# Mutating a Minibinder Against a Bacteroidota Peptidase

The starting design is a 63-residue helical minibinder with no reliably predicted position on its target, a peptidase from Bacteroidota. All structures and binding effects described here come from computation, and none from experiment.

The target sequence, possibly one domain of the protein: MRFFLVLAVLAILSFKPASSYKLSDSKIKTALSFCQKNNMDTSVCIMIDMSIHSGKNRIFVYNFKQKEIIIAGLCAHGVGGGSTPVKPMFSNKIGSNCTSLGKYKVKGRSYSNWGINIHYKMDGLEETNNNAFKRIVVLHSYTPVPDREIFPQTLFGQSAGCPVLSDGTMKKIDNLLKTKKKPVLLWIYI

The starting design: MSEWDKAMKAKTYMFKLIHKLGRAPNEKELYEYLEEQKEKGINPEVHEALKPMAEAYIKPQRE

Backbone model:
Amino acid sequence: MRFFLVLAVLAILSFKPASSYKLSDSKIKTALSFCQKNNMDTSVCIMIDMSIHSGKNRIFVYNFKQKEIIIAGLCAHGVGGGSTPVKPMFSNKIGSNCTSLGKYKVKGRSYSNWGINIHYKMDGLEETNNNAFKRIVVLHSYTPVPDREIFPQTLFGQSAGCPVLSDGTMKKIDNLLKTKKKPVLLWIYI
Amino acid sequence: MSEWDKAMKAKTYMFKLIHKLGRAPNEKELYEYLEEQKEKGINPEVHEALKPMAEAYIKPQRE
């Protein structure tokens, strides 16, 4: 009596790529068109998706020519207006300490007391964020902000309305921004 | 001191409180902090700018 062992060798690895974050094609198109129309840098833009959990990468630098994200990191949201670690509240009001949605010009590199000692002044270009300069909204880093995703842990308590990054992410962004002759778009959305 | 410089310095004080707490301060913590900074000799122009920033946490402005 012969026993045949039938080994079904699944040589097929079900390739499940890790879900890679992808920016919306419509947002990318809108961002590029906006930069072209407003005499802004057309090589890169900064996209902050505040619909993403605070413990995940939600600030992205997109390269328009390469059509890819070249920098990703954590970004704190403001603590004001009843914001929670998982739900930002948005306001343009002076003193609110909230994140403000909308498109910004990033310019005015100068000294910061925090993080890598660099910040960029942010000018709000829409009704939702046009108080940004008066509100002292700057792009900067704070050393306790982690350089990696911490999900399901949250990132909260580091911002009074500014986009606050890790030192590592800010260093990469600064190296990029300081070479640009035109203002770079930064777009905060949900 | 310019209006921008006063506001930037005031925001730095607000950051220090927020970083210390790791969360939004409550009303008591805000008013104690404002008084503490005044007692420590904060520049009066900076303190004047800090007060409305802190108070927005307690009573957010409404439309």

Each variant is built on the best design so far and compared with it. Mutations are always in the binder, and they carry forward only where stated.

Variant 1. Engineered into the starting design, W4Q and K11I are predicted to loosen binding. Helix 1 gives up an aromatic ring and a positive charge. Neither design can be placed reliably on the target, so contacts cannot tell us which loss matters.

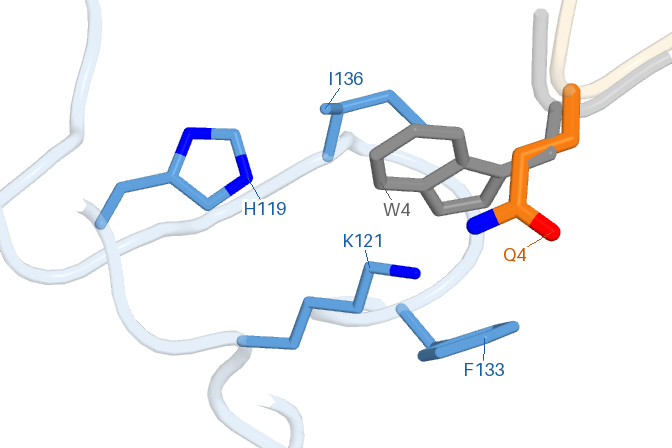
W4Q, with the old side chain in gray, the new one in orange, and target His119, Lys121, Phe133 and Ile136 in blue. The close-ups each come from a single predicted structure, whose polar contacts are dashed; the text counts only contacts that most of the models share.

Variant 2. I18Y and A56T make predicted binding weaker. Helix 1 takes on a bulky phenol ring, and helix 3 a branched, polar side chain. The binder's placement stays uncertain, and so does the cause.

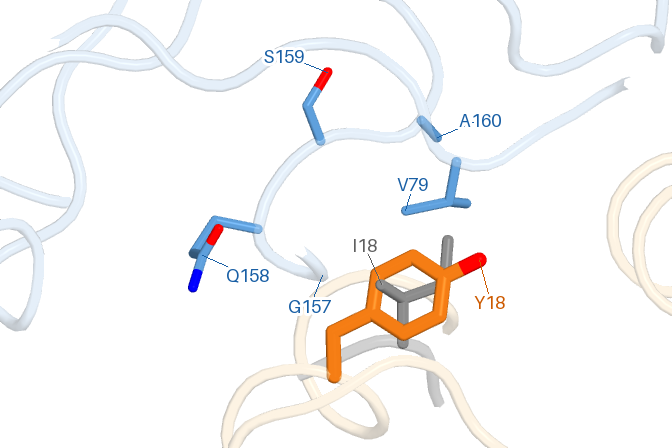
I18Y beside target Val79 and Gly157 through Ala160.

Variant 3. Against the target, the variant with A24G and R62F is predicted to perform on par with the start. A loop loses a methyl group and helix 3 trades a charge for a ring, still without a dependable pose.

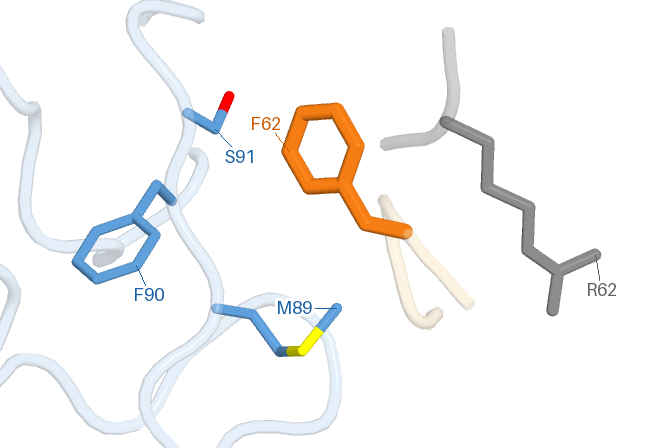
R62F near target Met89, Phe90 and Ser91, with the old binder overlaid on the new pose.

Variant 4. Relative to the start, K11I with K16V is expected to bind worse. Two helix 1 lysines become hydrophobic, with no trustworthy contacts to interpret. Both variants containing K11I have fallen behind, which casts suspicion on it without isolating it.

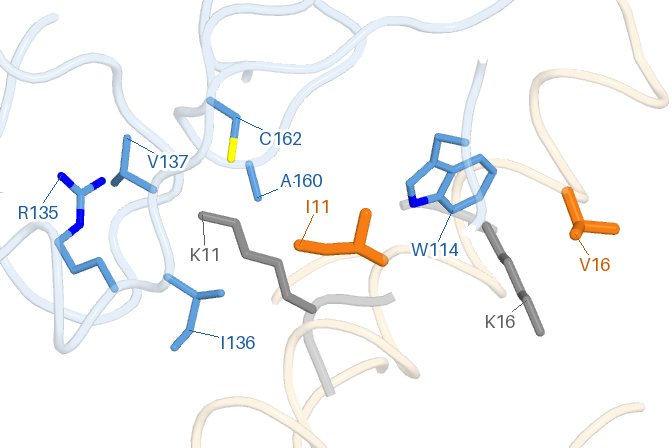
K11I and K16V with target Trp114, Arg135, Ile136 and Ala160.

Variant 5. Let's talk about A56I. It leaves predicted binding about the same. The binder now has a credible pose, with Ile56 of helix 3 against target loop residues Lys93, Gly95 and Ser96, yet the start remains the best design so far.

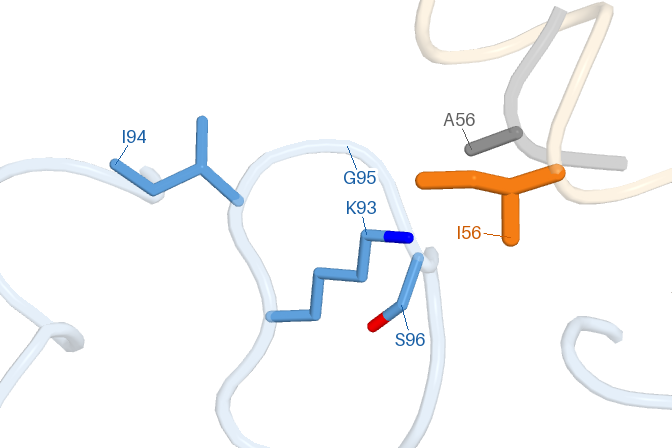
A56I beside target Lys93 through Ser96.

Variant 6. Introduced into the start, T12E and Y57T tighten predicted binding greatly. Where the start had no settled pose, Glu12 on helix 1 hydrogen-bonds to target Asn113 and rests against it and Trp114, while Thr57 on helix 3 hydrogen-bonds to target Asn97. Polar partners for these asparagines plausibly anchor both helices, though the credit cannot be divided. Both mutations carry forward.

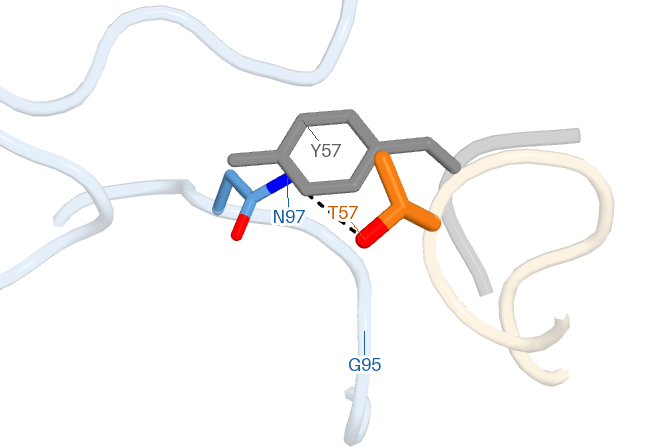
Y57T near target Gly95 and Asn97, with the old binder overlaid on the new pose.

Variant 7. K16G and H19V make predicted binding stronger. On helix 1, Lys16 lay against target Trp114, which Gly16 only grazes. Val19 keeps His19's packing on target Tyr142 but gives up its contact with Trp114 and its hydrogen bonds to Tyr142 and the Gln158 backbone. Meanwhile, binder Phe15 shifts from target Ala160 and Cys162 to Tyr142 and Gln158, so smaller neighbors may let its ring settle better. Both mutations are kept.

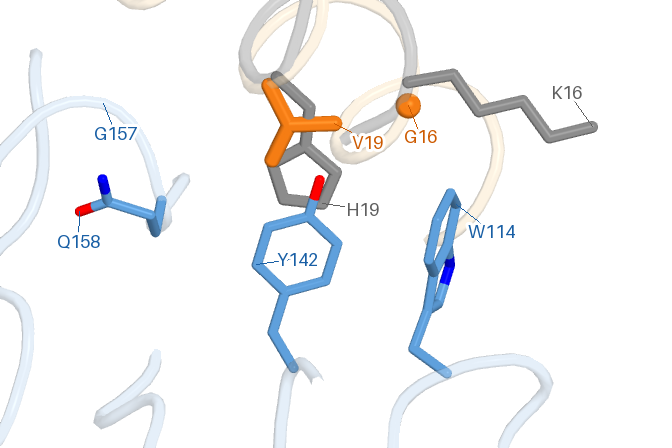
H19V and K16G with target Trp114, Tyr142, Gly157 and Gln158.

Variant 8. The variant with M8L and I18M is predicted to perform worse than the best design so far. On helix 1, Met8 reached target His119, Ile136 and Val138, whereas Leu8 reaches only Ile136. Met18 meets target Val79 and Ala160, as Ile18 did. Elsewhere, binder Pro60 and Gln61 gain contacts, but Ala24 leaves target Val79 and Thr57 loses a hydrogen bond to the target's Gly95 backbone. Those losses, or leucine's shorter reach, may be responsible.

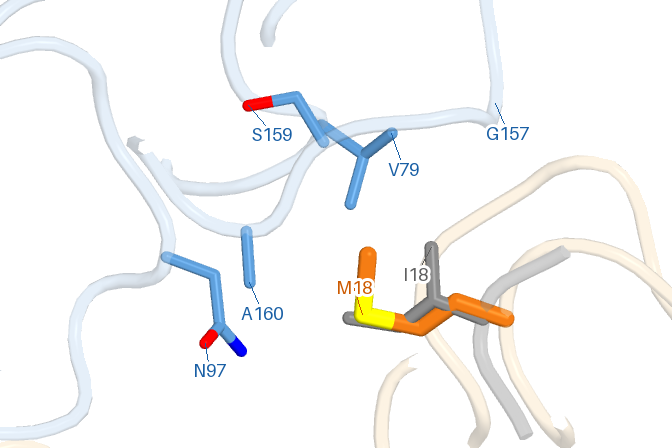
I18M beside target Val79, Asn97 and Ala160.

Variant 9. Relative to the best design so far, A7Q is expected to bind about the same. Alanine and glutamine at this helix 1 position both lean on target Ile136, and the added amide finds no new partner.

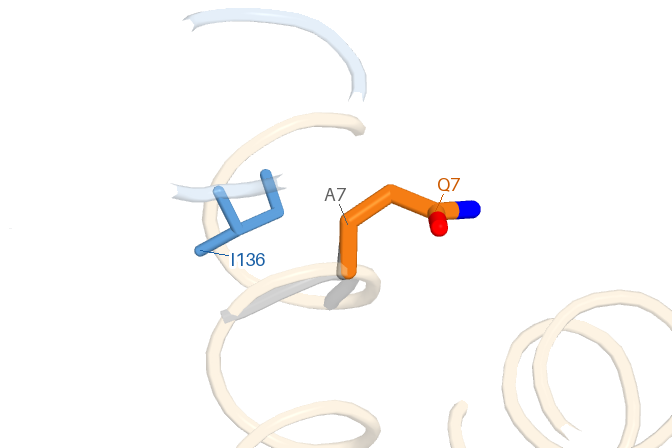
A7Q next to target Ile136.

Variant 10. Consider E12I with G16F. The pair hurts predicted binding badly. Ile12 still touches target Trp114 but loses Glu12's hydrogen bonds to the side chain and backbone of target Asn113. Phe16, like Gly16, hardly reaches Trp114, and binder Trp4 slips off target Val138. The lost hydrogen bonds are a likely cause, although the bulk of Phe16 could contribute.

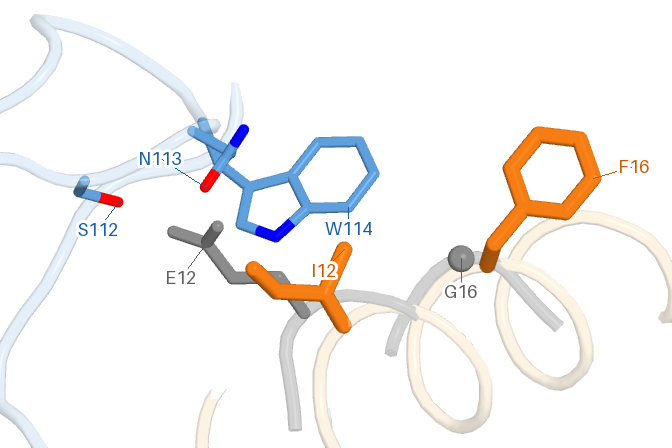
E12I and G16F with target Ser112, Asn113 and Trp114.

Variant 11. Built into the best design so far, G22Q and A24F loosen modelled binding. In the binder's loop, Gly22 only brushed target Phe156 and Gly157, while Gln22 hydrogen-bonds to Gln158. Phe24 extends Ala24's contact with target Val79 to Gly80 and Asn97. However, binder Thr57 loses its bond to the target's Gly95 backbone, perhaps because the new ring crowds that region.

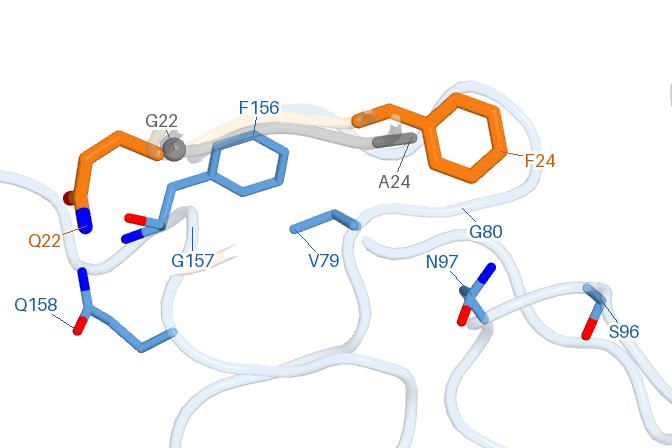
A24F and G22Q with target Val79, Gly80, Asn97 and Gln158.

Variant 12. I18P and R23K make predicted binding far weaker. Ile18 sat against target Val79 and Ala160, and loop residue Arg23 skimmed target Val79 and Gly157. Now the binder cannot be placed reliably at all. Proline lacks the backbone hydrogen a helix relies on, so distortion of helix 1 is a likelier cause than the conservative lysine swap.

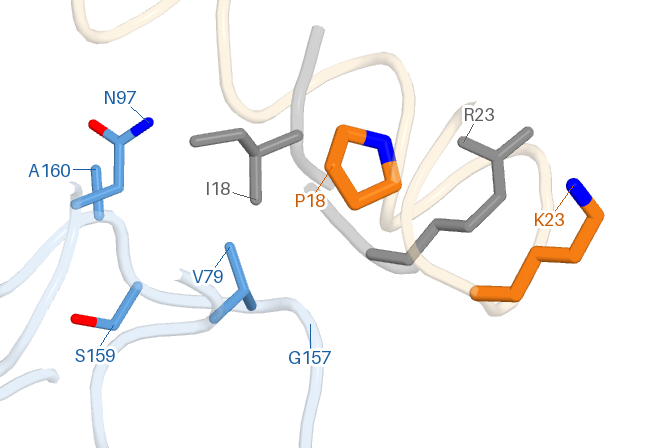
I18P and R23K with target Val79, Gly157 and Ala160.

Variant 13. Against the target, the M8H variant is predicted to outperform the best design so far. His8 retains Met8's contacts with target His119 and Ile136 but drops Val138, and the backbone of binder Glu12 gains a hydrogen bond to target Trp114. The flat, polar ring may suit His119 and seat helix 1 better. M8H carries forward.

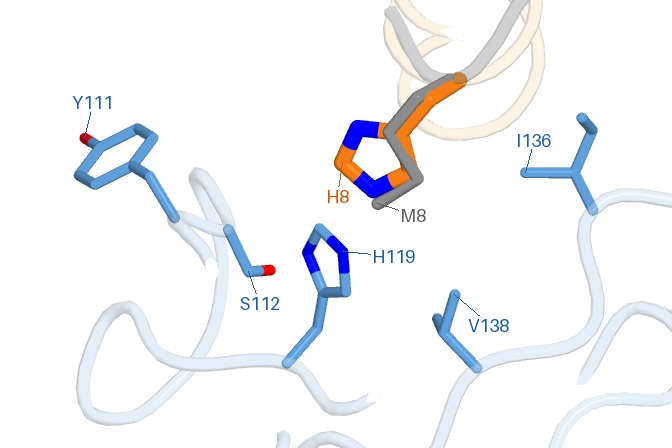
M8H among target Tyr111, His119, Ile136 and Val138.

Variant 14. Relative to the best design so far, P60V is expected to bind better. Pro60 scarcely met target Ile94, whereas Val60 nestles against Gly95 and Ser96. Valine probably fits these small loop residues well, and removing proline may also steady helix 3. P60V is kept.

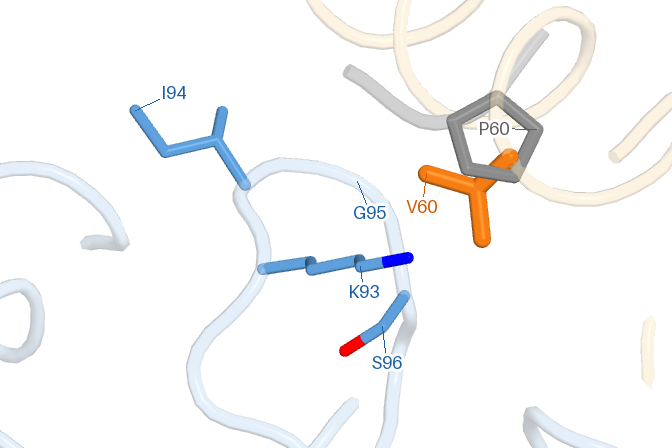
P60V beside target Lys93 through Ser96.

Variant 15. Let's turn to A7E with G22Y. The pair leaves predicted binding essentially unchanged. Glu7 rests on target Ile136 as alanine did, and Tyr22, much like glycine, makes only glancing contact around target Phe156 to Gln158.

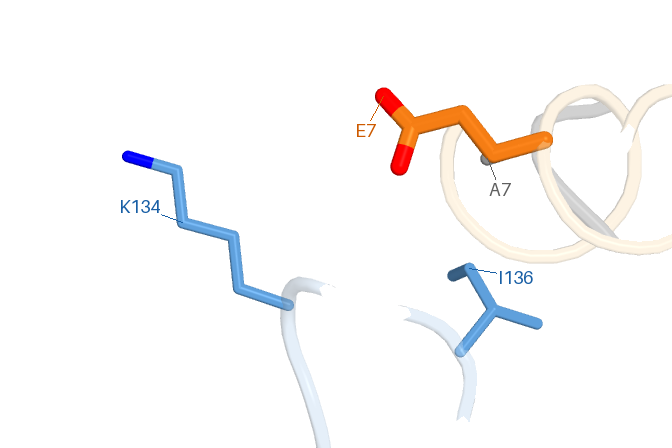
A7E near target Lys134 and Ile136.

Variant 16. Engineered into the best design so far, V60L preserves predicted binding. Leu60 adds target Lys93 to valine's contacts with Gly95 and Ser96, but binder Glu63 loses its salt bridge to that lysine. The effects may cancel, and Val60 stays.

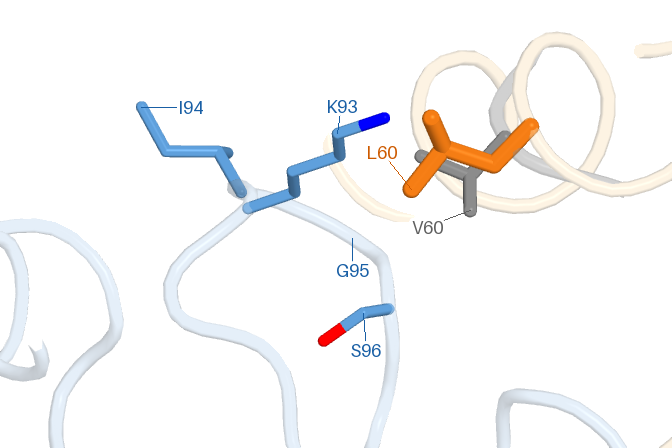
V60L beside target Lys93 through Ser96.

The best design overall is variant 14, which carries M8H, T12E, K16G, H19V, Y57T and P60V. It has a confidently modelled interface and is predicted to bind far better than the start.

Its sequence: MSEWDKAHKAKEYMFGLIVKLGRAPNEKELYEYLEEQKEKGINPEVHEALKPMAEATIKVQRE

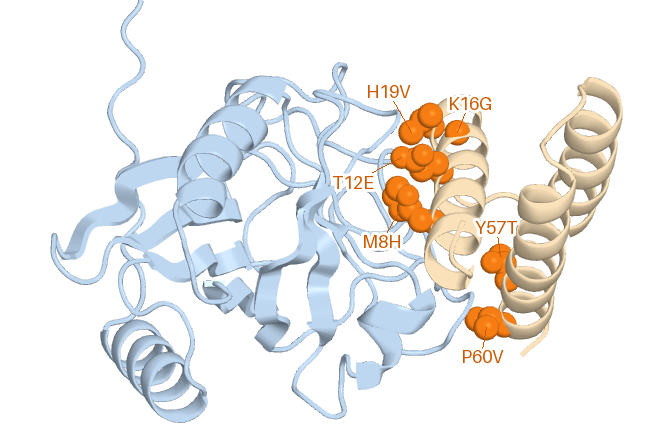
The whole final complex, with the target pale blue, the binder pale orange, and side chains that differ from the start as orange spheres.

On helix 1, the predictions favor aromatic and aliphatic packing combined with well-placed hydrogen bonds. Binder Trp4 and His8 cover target His119 and Ile136, Phe15 lies among target Trp114, His140 and Tyr142, and Ile18 meets target Val79 and Ala160. Binder Lys11 bonds to the target backbone at Arg135 and Ile136, while Glu12 engages target Ser112 through Trp114. Small side chains at binder positions 16 and 19 are favored as a pair.

On helix 3, they favor a small hydrogen-bonding residue at 57 for target Gly95 and Asn97, and valine or leucine at 60. Just beyond it, binder Glu63 pairs with target Lys93. Only the gains from His8 and Val60 are isolated by single mutations.

Larger side chains at binder positions 7 and 22 bring no predicted benefit. Paired mutations argue against proline within helix 1, hydrophobic replacements for Lys11 or Glu12, and added loop bulk that may disturb Thr57. On this target, new contacts appear to be worth little when they cost an existing polar anchor.